The binder covered a surface on the beta subunit of benzoate 1,2-dioxygenase from the pseudomallei group, where a long loop ran into a short strand. This stretch offered exposed backbone groups and hydrophobic side chains, with the arginines of a helix and the aspartates of another loop close by.

Target sequence: MKTIDLADIQAFLYRESRLLDDKAWDAWLDCYRADAVFWMPSWDDADALVTDPQREISLIYYPNRQGLEDRVFRIKTERSSATVPDTRTSHNIANVERESADGDVHTVRFNWHTLSYRYKTVSSYFGMSRYAIDFSGDAPKIVSKYVVLKNDYINQLIDIYHI

Starting sequence of the 66-residue minibinder: QELRVYGYVLSPEGGINLTESQEAIERAEDREKTFREIYDFYSERLEPGNRKRLKRILERAARRKR

The two are predicted to dock like this:
Amino acid sequence: MKTIDLADIQAFLYRESRLLDDKAWDAWLDCYRADAVFWMPSWDDADALVTDPQREISLIYYPNRQGLEDRVFRIKTERSSATVPDTRTSHNIANVERESADGDVHTVRFNWHTLSYRYKTVSSYFGMSRYAIDFSGDAPKIVSKYVVLKNDYINQLIDIYHI
Amino acid sequence: QELRVYGYVLSPEGGINLTESQEAIERAEDREKTFREIYDFYSERLEPGNRKRLKRILERAARRKR
Repeated sequence: MKTIDLADIQAFLYRESRLLDDKAWDAWLDCYRADAVFWMPSWDDADALVTDPQREISLIYYPNRQGLEDRVFRIKTERSSATVPDTRTSHNIANVERESADGDVHTVRFNWHTLSYRYKTVSSYFGMSRYAIDFSGDAPKIVSKYVVLKNDYINQLIDIYHI
Repeated sequence: QELRVYGYVLSPEGGINLTESQEAIERAEDREKTFREIYDFYSERLEPGNRKRLKRILERAARRKR
């Protein structure tokens, strides 16, 4: 069992966010274990987060890494088109706390804020996330990314690089 | 079991994924048909209170200006 401190966790989270900002898609995907769950629940009409992705609406839900791989493929395909401008992002992570550890899997939470720029317009997205990170191998791998979007603007599509 | 629409594959195991659904509708040649297919695919699995909400969201995606 490895000794993992908060600085190790922060370094991983900062790297994962930088890979999105730098559009290093393949390296970003490699941060995820093949069976990783990626979940951003919606807020229901009673202003509560949904809890069952099989019976309730999620903004994004992938039961394994394949969905992320498919989205990256679509992003790369859209970027090869001269008619689709790039989105620029800046991910900002704060208030990182370790909630628990179970063997080499550490569960952490943090607040986040992402600035996004496209079509000469700045958008901001903010919330909190909870990651379960497996430190057992040669490099850390996310096994669960749970994202709460607090400014859920359902009129615009949000994508994996905003969060 | 699966629903295949405009390069998107929706499966029962993939839950109710709004981002995939909205994109499929927005990219579809026939948005109203695609909206109906996706809604019908999800509607029996949804908690009943969520059916109207999903329908409203997907209809909005079908009506968005390209």

All structures were computed, and the effect of each mutation on binding was likewise calculated rather than measured.

In the starting model, binder residues I16 to T19 lay along the target's loop and strand, hydrogen bonding to the backbone of P53, S58, L59 and Y61. Binder E20 formed salt bridges with target R71 and R74, binder E47 paired with target R55, and the binder's third helix rested against target I57. Each trial was made from the best design so far and compared with it.

Trial 1 combined four binder mutations: E13→D, I16→L, R56→D and R64→P. Loop residue E13 had made a backbone hydrogen bond to target Q54, and I16 had lain against target Q54 through I57. R56, in the third helix, had paired with target D45, while R64 had grazed target Q156. Together, the mutations were predicted to destabilize the complex and were dropped. The binder shifted, L16 kept only faint contacts, and the other new residues made no lasting ones. Several attachments went at once, so no single mutation could be blamed.

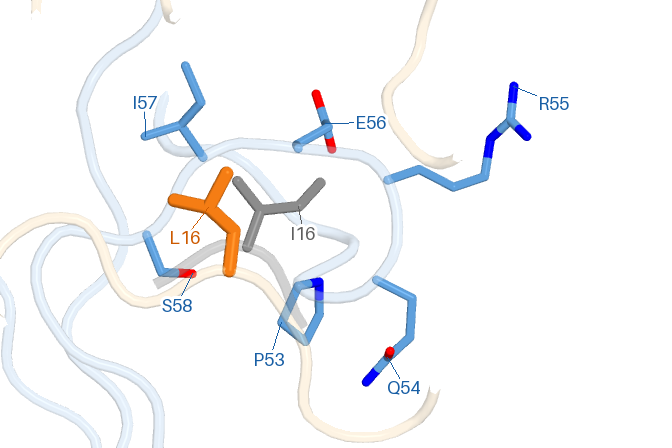
The binder's I16→L mutation is shown beside target P53 through S58, with the old side chain in gray, the new one in orange and target residues in blue. The close-ups each come from a single predicted structure, whose polar contacts are dashed; the discussion ignores those that don't recur across predictions.

Trial 2 made R45→E in the binder's second helix, where the arginine had lightly touched target Q54 and R55. The predicted effect was strongly negative, and the starting design remained in place. E45 had no steady partner, binder E47 lost its backbone hydrogen bond with target R55, and binder E20 lost its salt bridge with target R71. Reversing a charge so near the acidic E47 may have disturbed the loop that carried it.

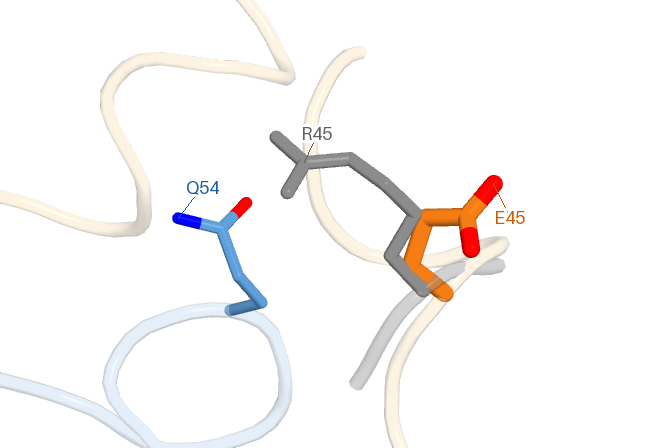
The binder's R45→E mutation is shown with target Q54.

Trial 3 introduced R64→L near the binder's C terminus, replacing an arginine that had only brushed target Q156. The predicted effect was neutral, and R64 was retained. The leucine made a similarly faint contact with target N155, suggesting that neither side chain contributed much at this edge of the interface.

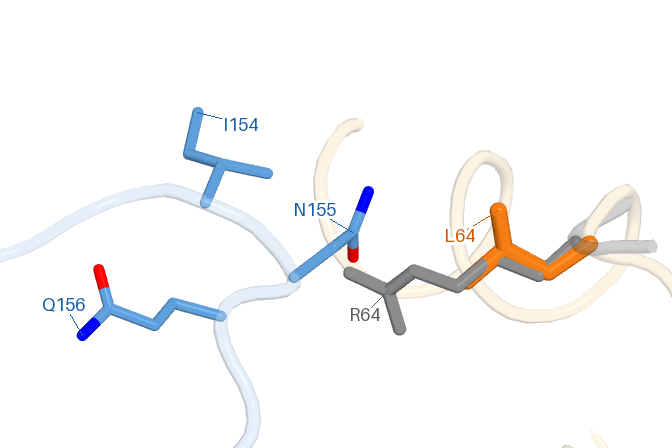
The binder's R64→L mutation is shown near target I154, N155 and Q156.

In trial 4, Q22→L changed a residue in the binder's first helix that had packed against target L157. The mutation was predicted to stabilize the complex and was carried forward. L22 only skimmed target I154 and L157, however, and binder N17 stopped packing against target I60. These contacts did not explain the gain.

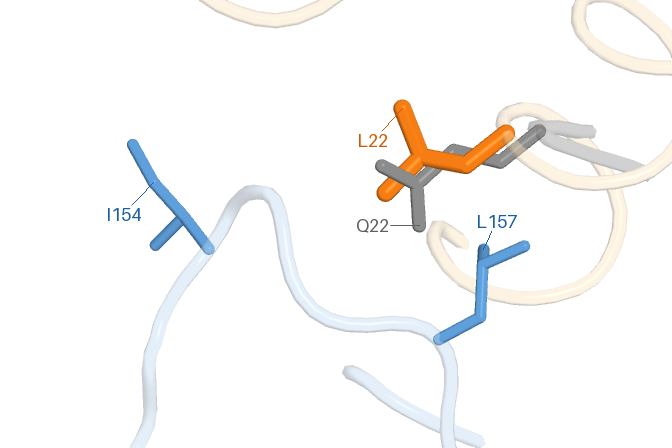
Target I154 and L157 are drawn beside the binder's Q22→L mutation.

Trial 5 reversed a charge with E13→R, at the binder loop position whose backbone had bonded to target Q54. The predicted effect was negative, so the glutamate stayed. R13 preserved that hydrogen bond, and binder N17 regained its packing on target I60. Nothing in these contacts accounted for the decline, although a longer-range effect of charge was possible.

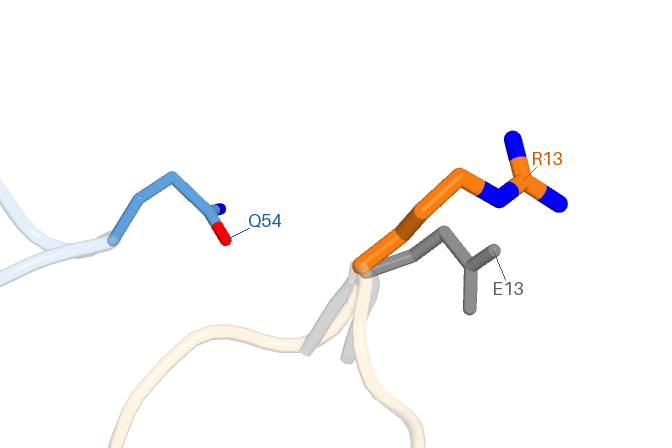
The binder's E13→R mutation is shown with target Q54.

Trial 6 tested I16→F in the same binder loop. The isoleucine had made backbone hydrogen bonds with target P53 and S58 while packing against every residue between them. The mutation was predicted to destabilize the complex and was set aside. F16 kept only the bond to P53 and the packing on I57. Binder L54 also lost contact with target I57, though some new packing appeared elsewhere. A broad aromatic ring probably fitted this bend in the target less well than the compact, branched isoleucine.

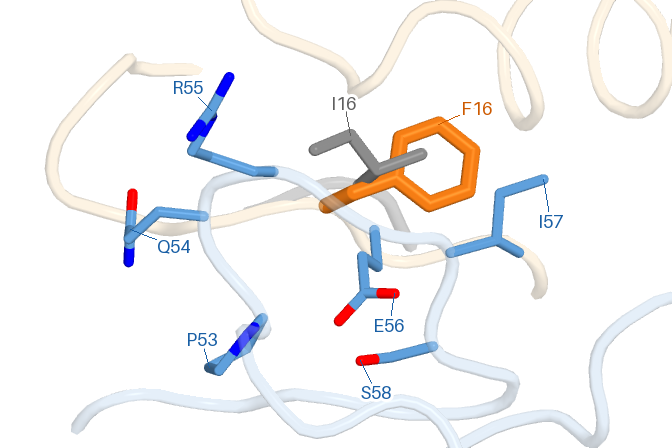
The binder's I16→F mutation is shown against target P53 through S58.

Trial 7 returned to the binder's second helix with R45→F, replacing the arginine that had grazed target Q54 and R55. The predicted effect was positive, and F45 joined L22 in the best design so far. The phenylalanine touched the same residues just as lightly. Elsewhere, binder R64 gained a hydrogen bond to the backbone of target N155, and binder I16 ceased to pack on target Q54. The benefit may have been indirect, since no new contact at position 45 explained it.

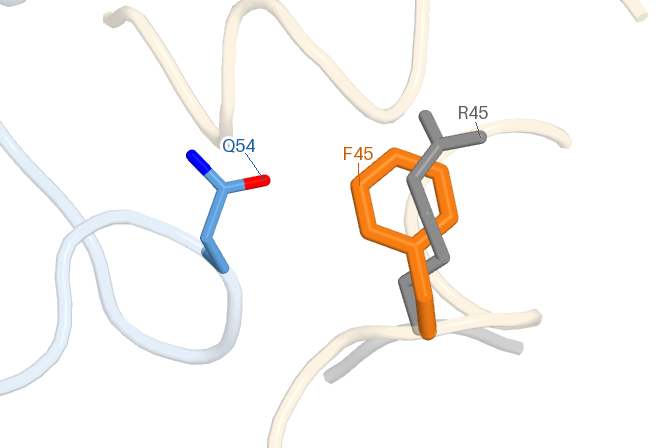
Target Q54 is drawn beside the binder's R45→F mutation.

Trial 8 removed a hydroxyl group with Y8→F, in the binder's second strand, where the tyrosine had rested on target R74. This was predicted to destabilize the complex, and Y8 was kept. F8 scarcely reached R74, and the links from binder R56 to target D45 and from binder R64 to target N155 disappeared. The hydroxyl may have helped to seat the ring against the polar end of the arginine.

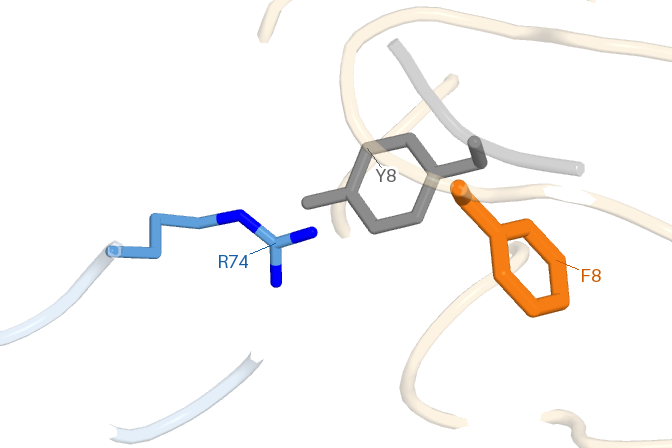
The binder's Y8→F mutation is shown with target R74.

Trial 9 placed a long side chain in the binder's loop with G14→R. The glycine had been in marginal contact with target Y61 and P63. Predicted stability was essentially unchanged, so the best design so far stayed as it was. R14 touched those residues no more firmly, suggesting that its side chain lay mostly outside the interface. Binder E20 lost its salt bridges with target R71 and R74 without an evident net cost.

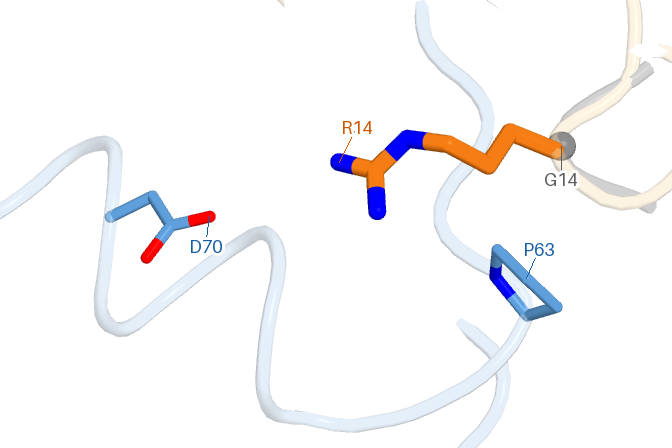
The binder's G14→R mutation is shown near target P63 and D70.

Trial 10 shortened a binder loop residue with E47→D. The glutamate had held target R55 through a backbone hydrogen bond, packing and a salt bridge. The predicted effect was negative, and the mutation was discarded. D47 had no persistent contact with the target, although binder L46 now packed on R55. Aspartate carries the same charge with one methylene group fewer, and in this design its reach was probably insufficient.

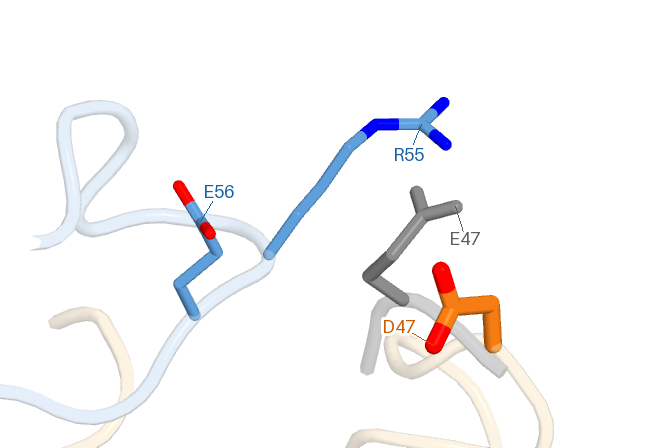
Target R55 and E56 are drawn beside the binder's E47→D mutation.

Trial 11 made K33→A in the binder's second helix, at a lysine that had no regular contact with the target. The predicted effect was neutral, and the mutation was not adopted at this step. The alanine made no steady contact either, consistent with a position away from the interface.

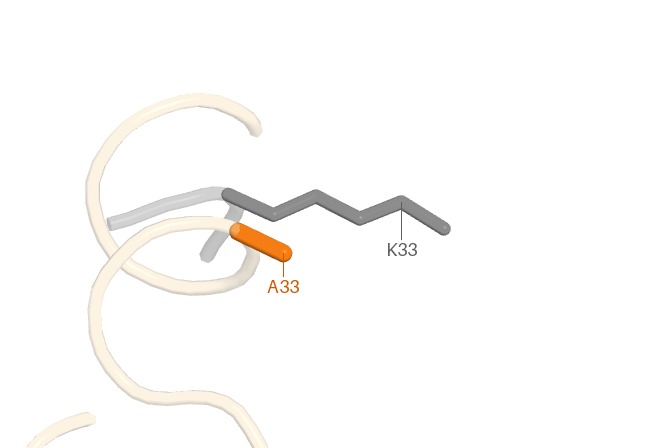
The binder's K33→A mutation is shown with no target residue near enough to draw.

In trial 12, G15→V replaced a binder loop glycine that had lightly touched target P53, Q54 and Y61. It was predicted to destabilize the complex greatly and was rejected. V15 packed on Q54 and Y61, and binder L18 and T19 gained contacts with target L59. However, binder E13 and I16 lost their backbone hydrogen bonds to target Q54 and P53, respectively. Glycine permits close approaches and backbone angles that valine disfavors, so the extra packing probably came at the expense of the loop's shape.

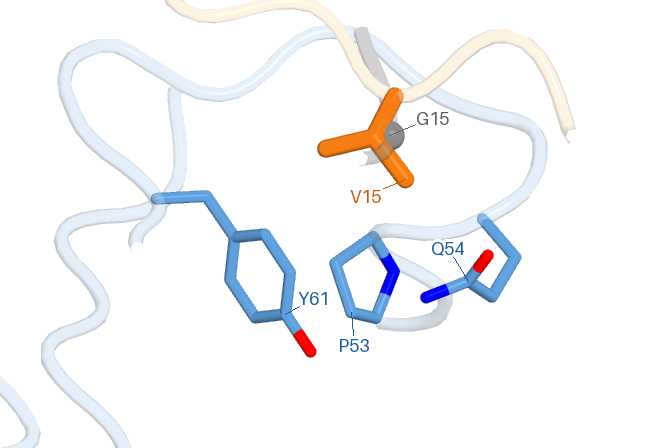
The binder's G15→V mutation is shown among target P53, Q54 and Y61.

Trial 13 combined L10→F, G14→R, K33→A and N50→Y in the binder. Neither L10, in the second strand, nor K33 had steadily touched the target. G14 had grazed target Y61 and P63, and N50, in the third helix, had grazed target E56 and I57. The combination was predicted to stabilize the complex, and all four mutations were carried forward.

Binder Y50 formed a hydrogen bond with target D44 and packed against target D44, V50, E56 and I57. The other three positions gained no contacts, and binder R53 lost a hydrogen bond to target S42. Tyrosine plausibly suited this mixed patch by offering a ring to the hydrophobic side chains and a hydroxyl to the aspartate. G14→R and K33→A had each been neutral alone, but N50→Y and L10→F were never isolated, so the gain could be assigned only to the set.

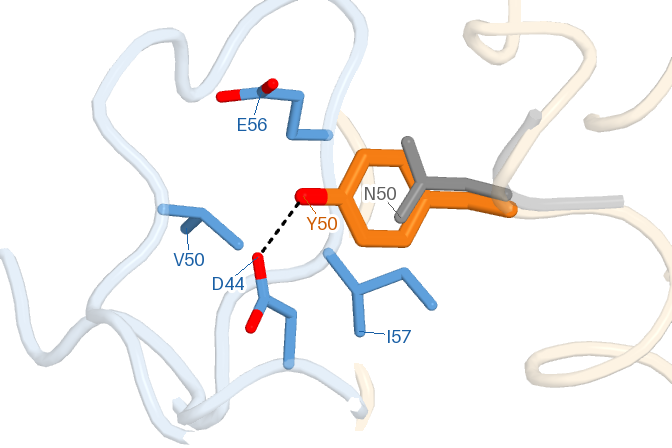
The binder's N50→Y mutation is shown with target D44, V50, E56 and I57.

Trial 14 combined G15→P, T19→Q, F35→Y and F45→Y in the binder. G15 had brushed target P53, Q54 and Y61, while T19, in the first helix, had bonded to the backbone of target L59 through both its backbone and its side chain and packed on target I60. In the second helix, F35 had lacked a steady partner and F45 had skimmed target Q54 and R55. The predicted effect was strongly negative, and none was kept.

Binder Q19 lost the side-chain bond, Y35 stayed clear of the target, and Y45 grazed only R55. P15 pressed against the glycine's former neighbors, while binder E13 and I16 lost the same hydrogen bonds as with G15→V. That resemblance suggested a distorted loop, though the mutations' effects could not be separated.

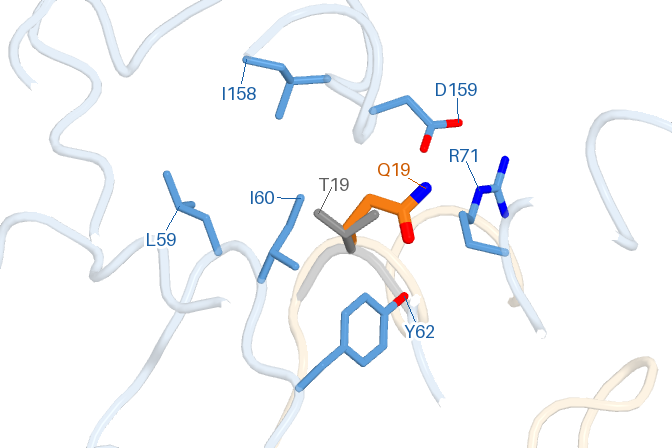
The binder's T19→Q mutation is shown with target L59, I60, Y62, R71, I158 and D159.

Trial 15 introduced a charge into the binder's first helix with L22→D, at a leucine that by now packed against target L157. The predicted effect was neutral, and L22 remained. The aspartate also packed against L157, which suggested that this position did not require a hydrophobic side chain.

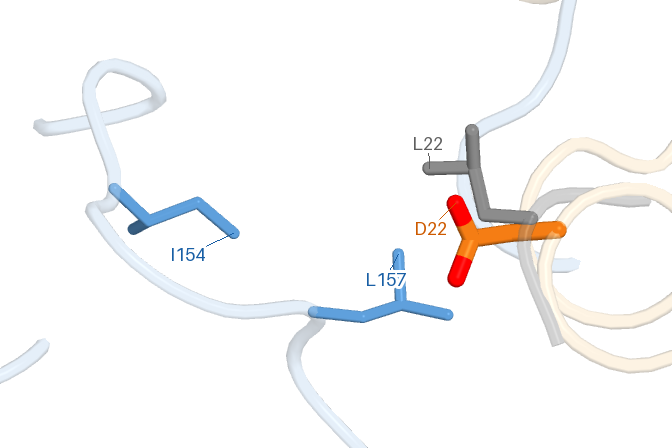
Target I154 and L157 are drawn beside the binder's L22→D mutation.

Trial 16 tested the binder mutation I16→L alone. The isoleucine had bonded to the backbone of target P53 and S58 and packed on target R55, E56 and I57. The mutation was predicted to destabilize the complex and was not retained. L16 lost the bond to S58 and the packing on R55, and binder E13 lost its bond to target Q54. Because leucine and isoleucine are isomers, the result pointed to shape: branching next to the backbone, which phenylalanine also lacks, may have kept this segment aligned with the target.

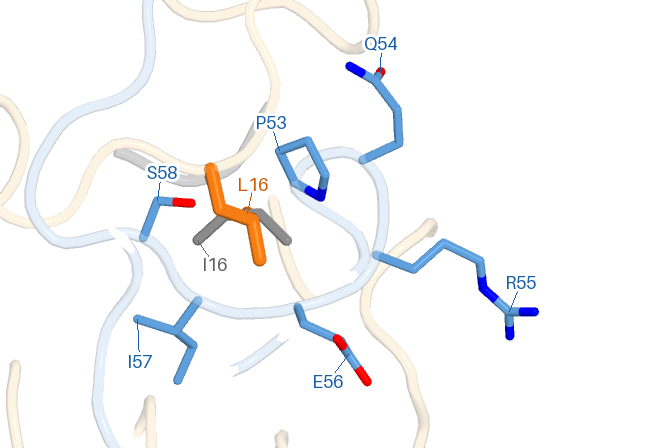
The binder's I16→L mutation is shown against target P53 through S58.

Trial 17 repeated E47→D in a binder that now carried the mutations from trial 13. The glutamate had still held target R55 by a backbone hydrogen bond, packing and a salt bridge. Predicted stability was about the same, and E47 stayed. D47 kept all these interactions, although it sat near the like charge of target E56 and binder I16 lost its packing on R55. The altered surroundings, perhaps the nearby binder Y50, may have held the shorter side chain within reach.

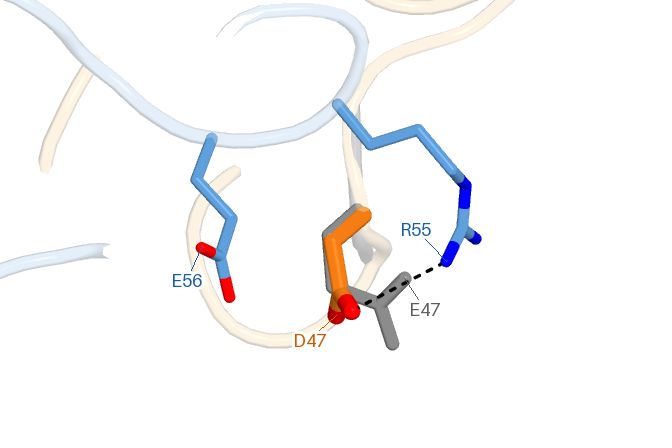
The binder's E47→D mutation is shown with target R55 and E56.

The best design overall came from trial 13 and carried L10→F, G14→R, Q22→L, K33→A, R45→F and N50→Y. It was predicted to form a far more stable complex than the starting design, and its interface was modelled with confidence.

Final sequence: QELRVYGYVFSPERGINLTESLEAIERAEDREATFREIYDFYSEFLEPGYRKRLKRILERAARRKR

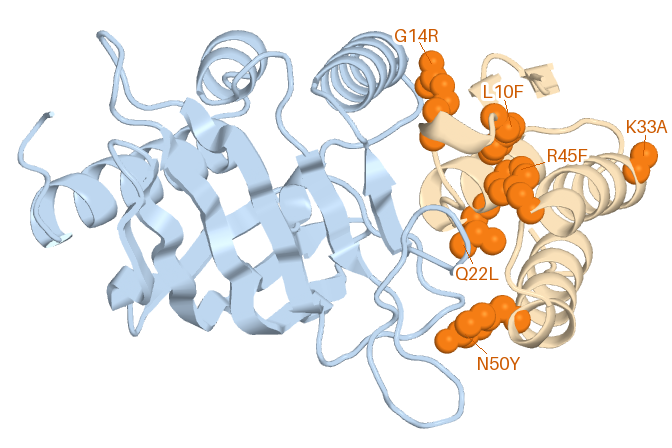
The whole final complex is shown with the target in pale blue, the binder in pale orange and the side chains that differ from the start as orange spheres.

Taken together, the predictions favored a binder whose residues 16 to 19 followed the target's backbone from P53 to Y61, with glycine at position 15 and isoleucine at 16. Around this segment, they favored tyrosine at binder position 8 against target R74, glutamate over arginine at 13, and phenylalanine at 45. An acid at binder position 47 paired with target R55, glutamate more dependably than aspartate. The favored design also placed Y50 between target D44 and I57, the hydrophobic L18 and L54 on target I57, and the acidic E20 and E23 opposite target R71 and R74, although none of these was tested alone. Binder positions 14, 22, 33 and 64 tolerated quite different side chains. The predictions argued most strongly against glutamate at 45 and against valine, and possibly proline, at 15, where added packing came with the loss of neighboring backbone hydrogen bonds.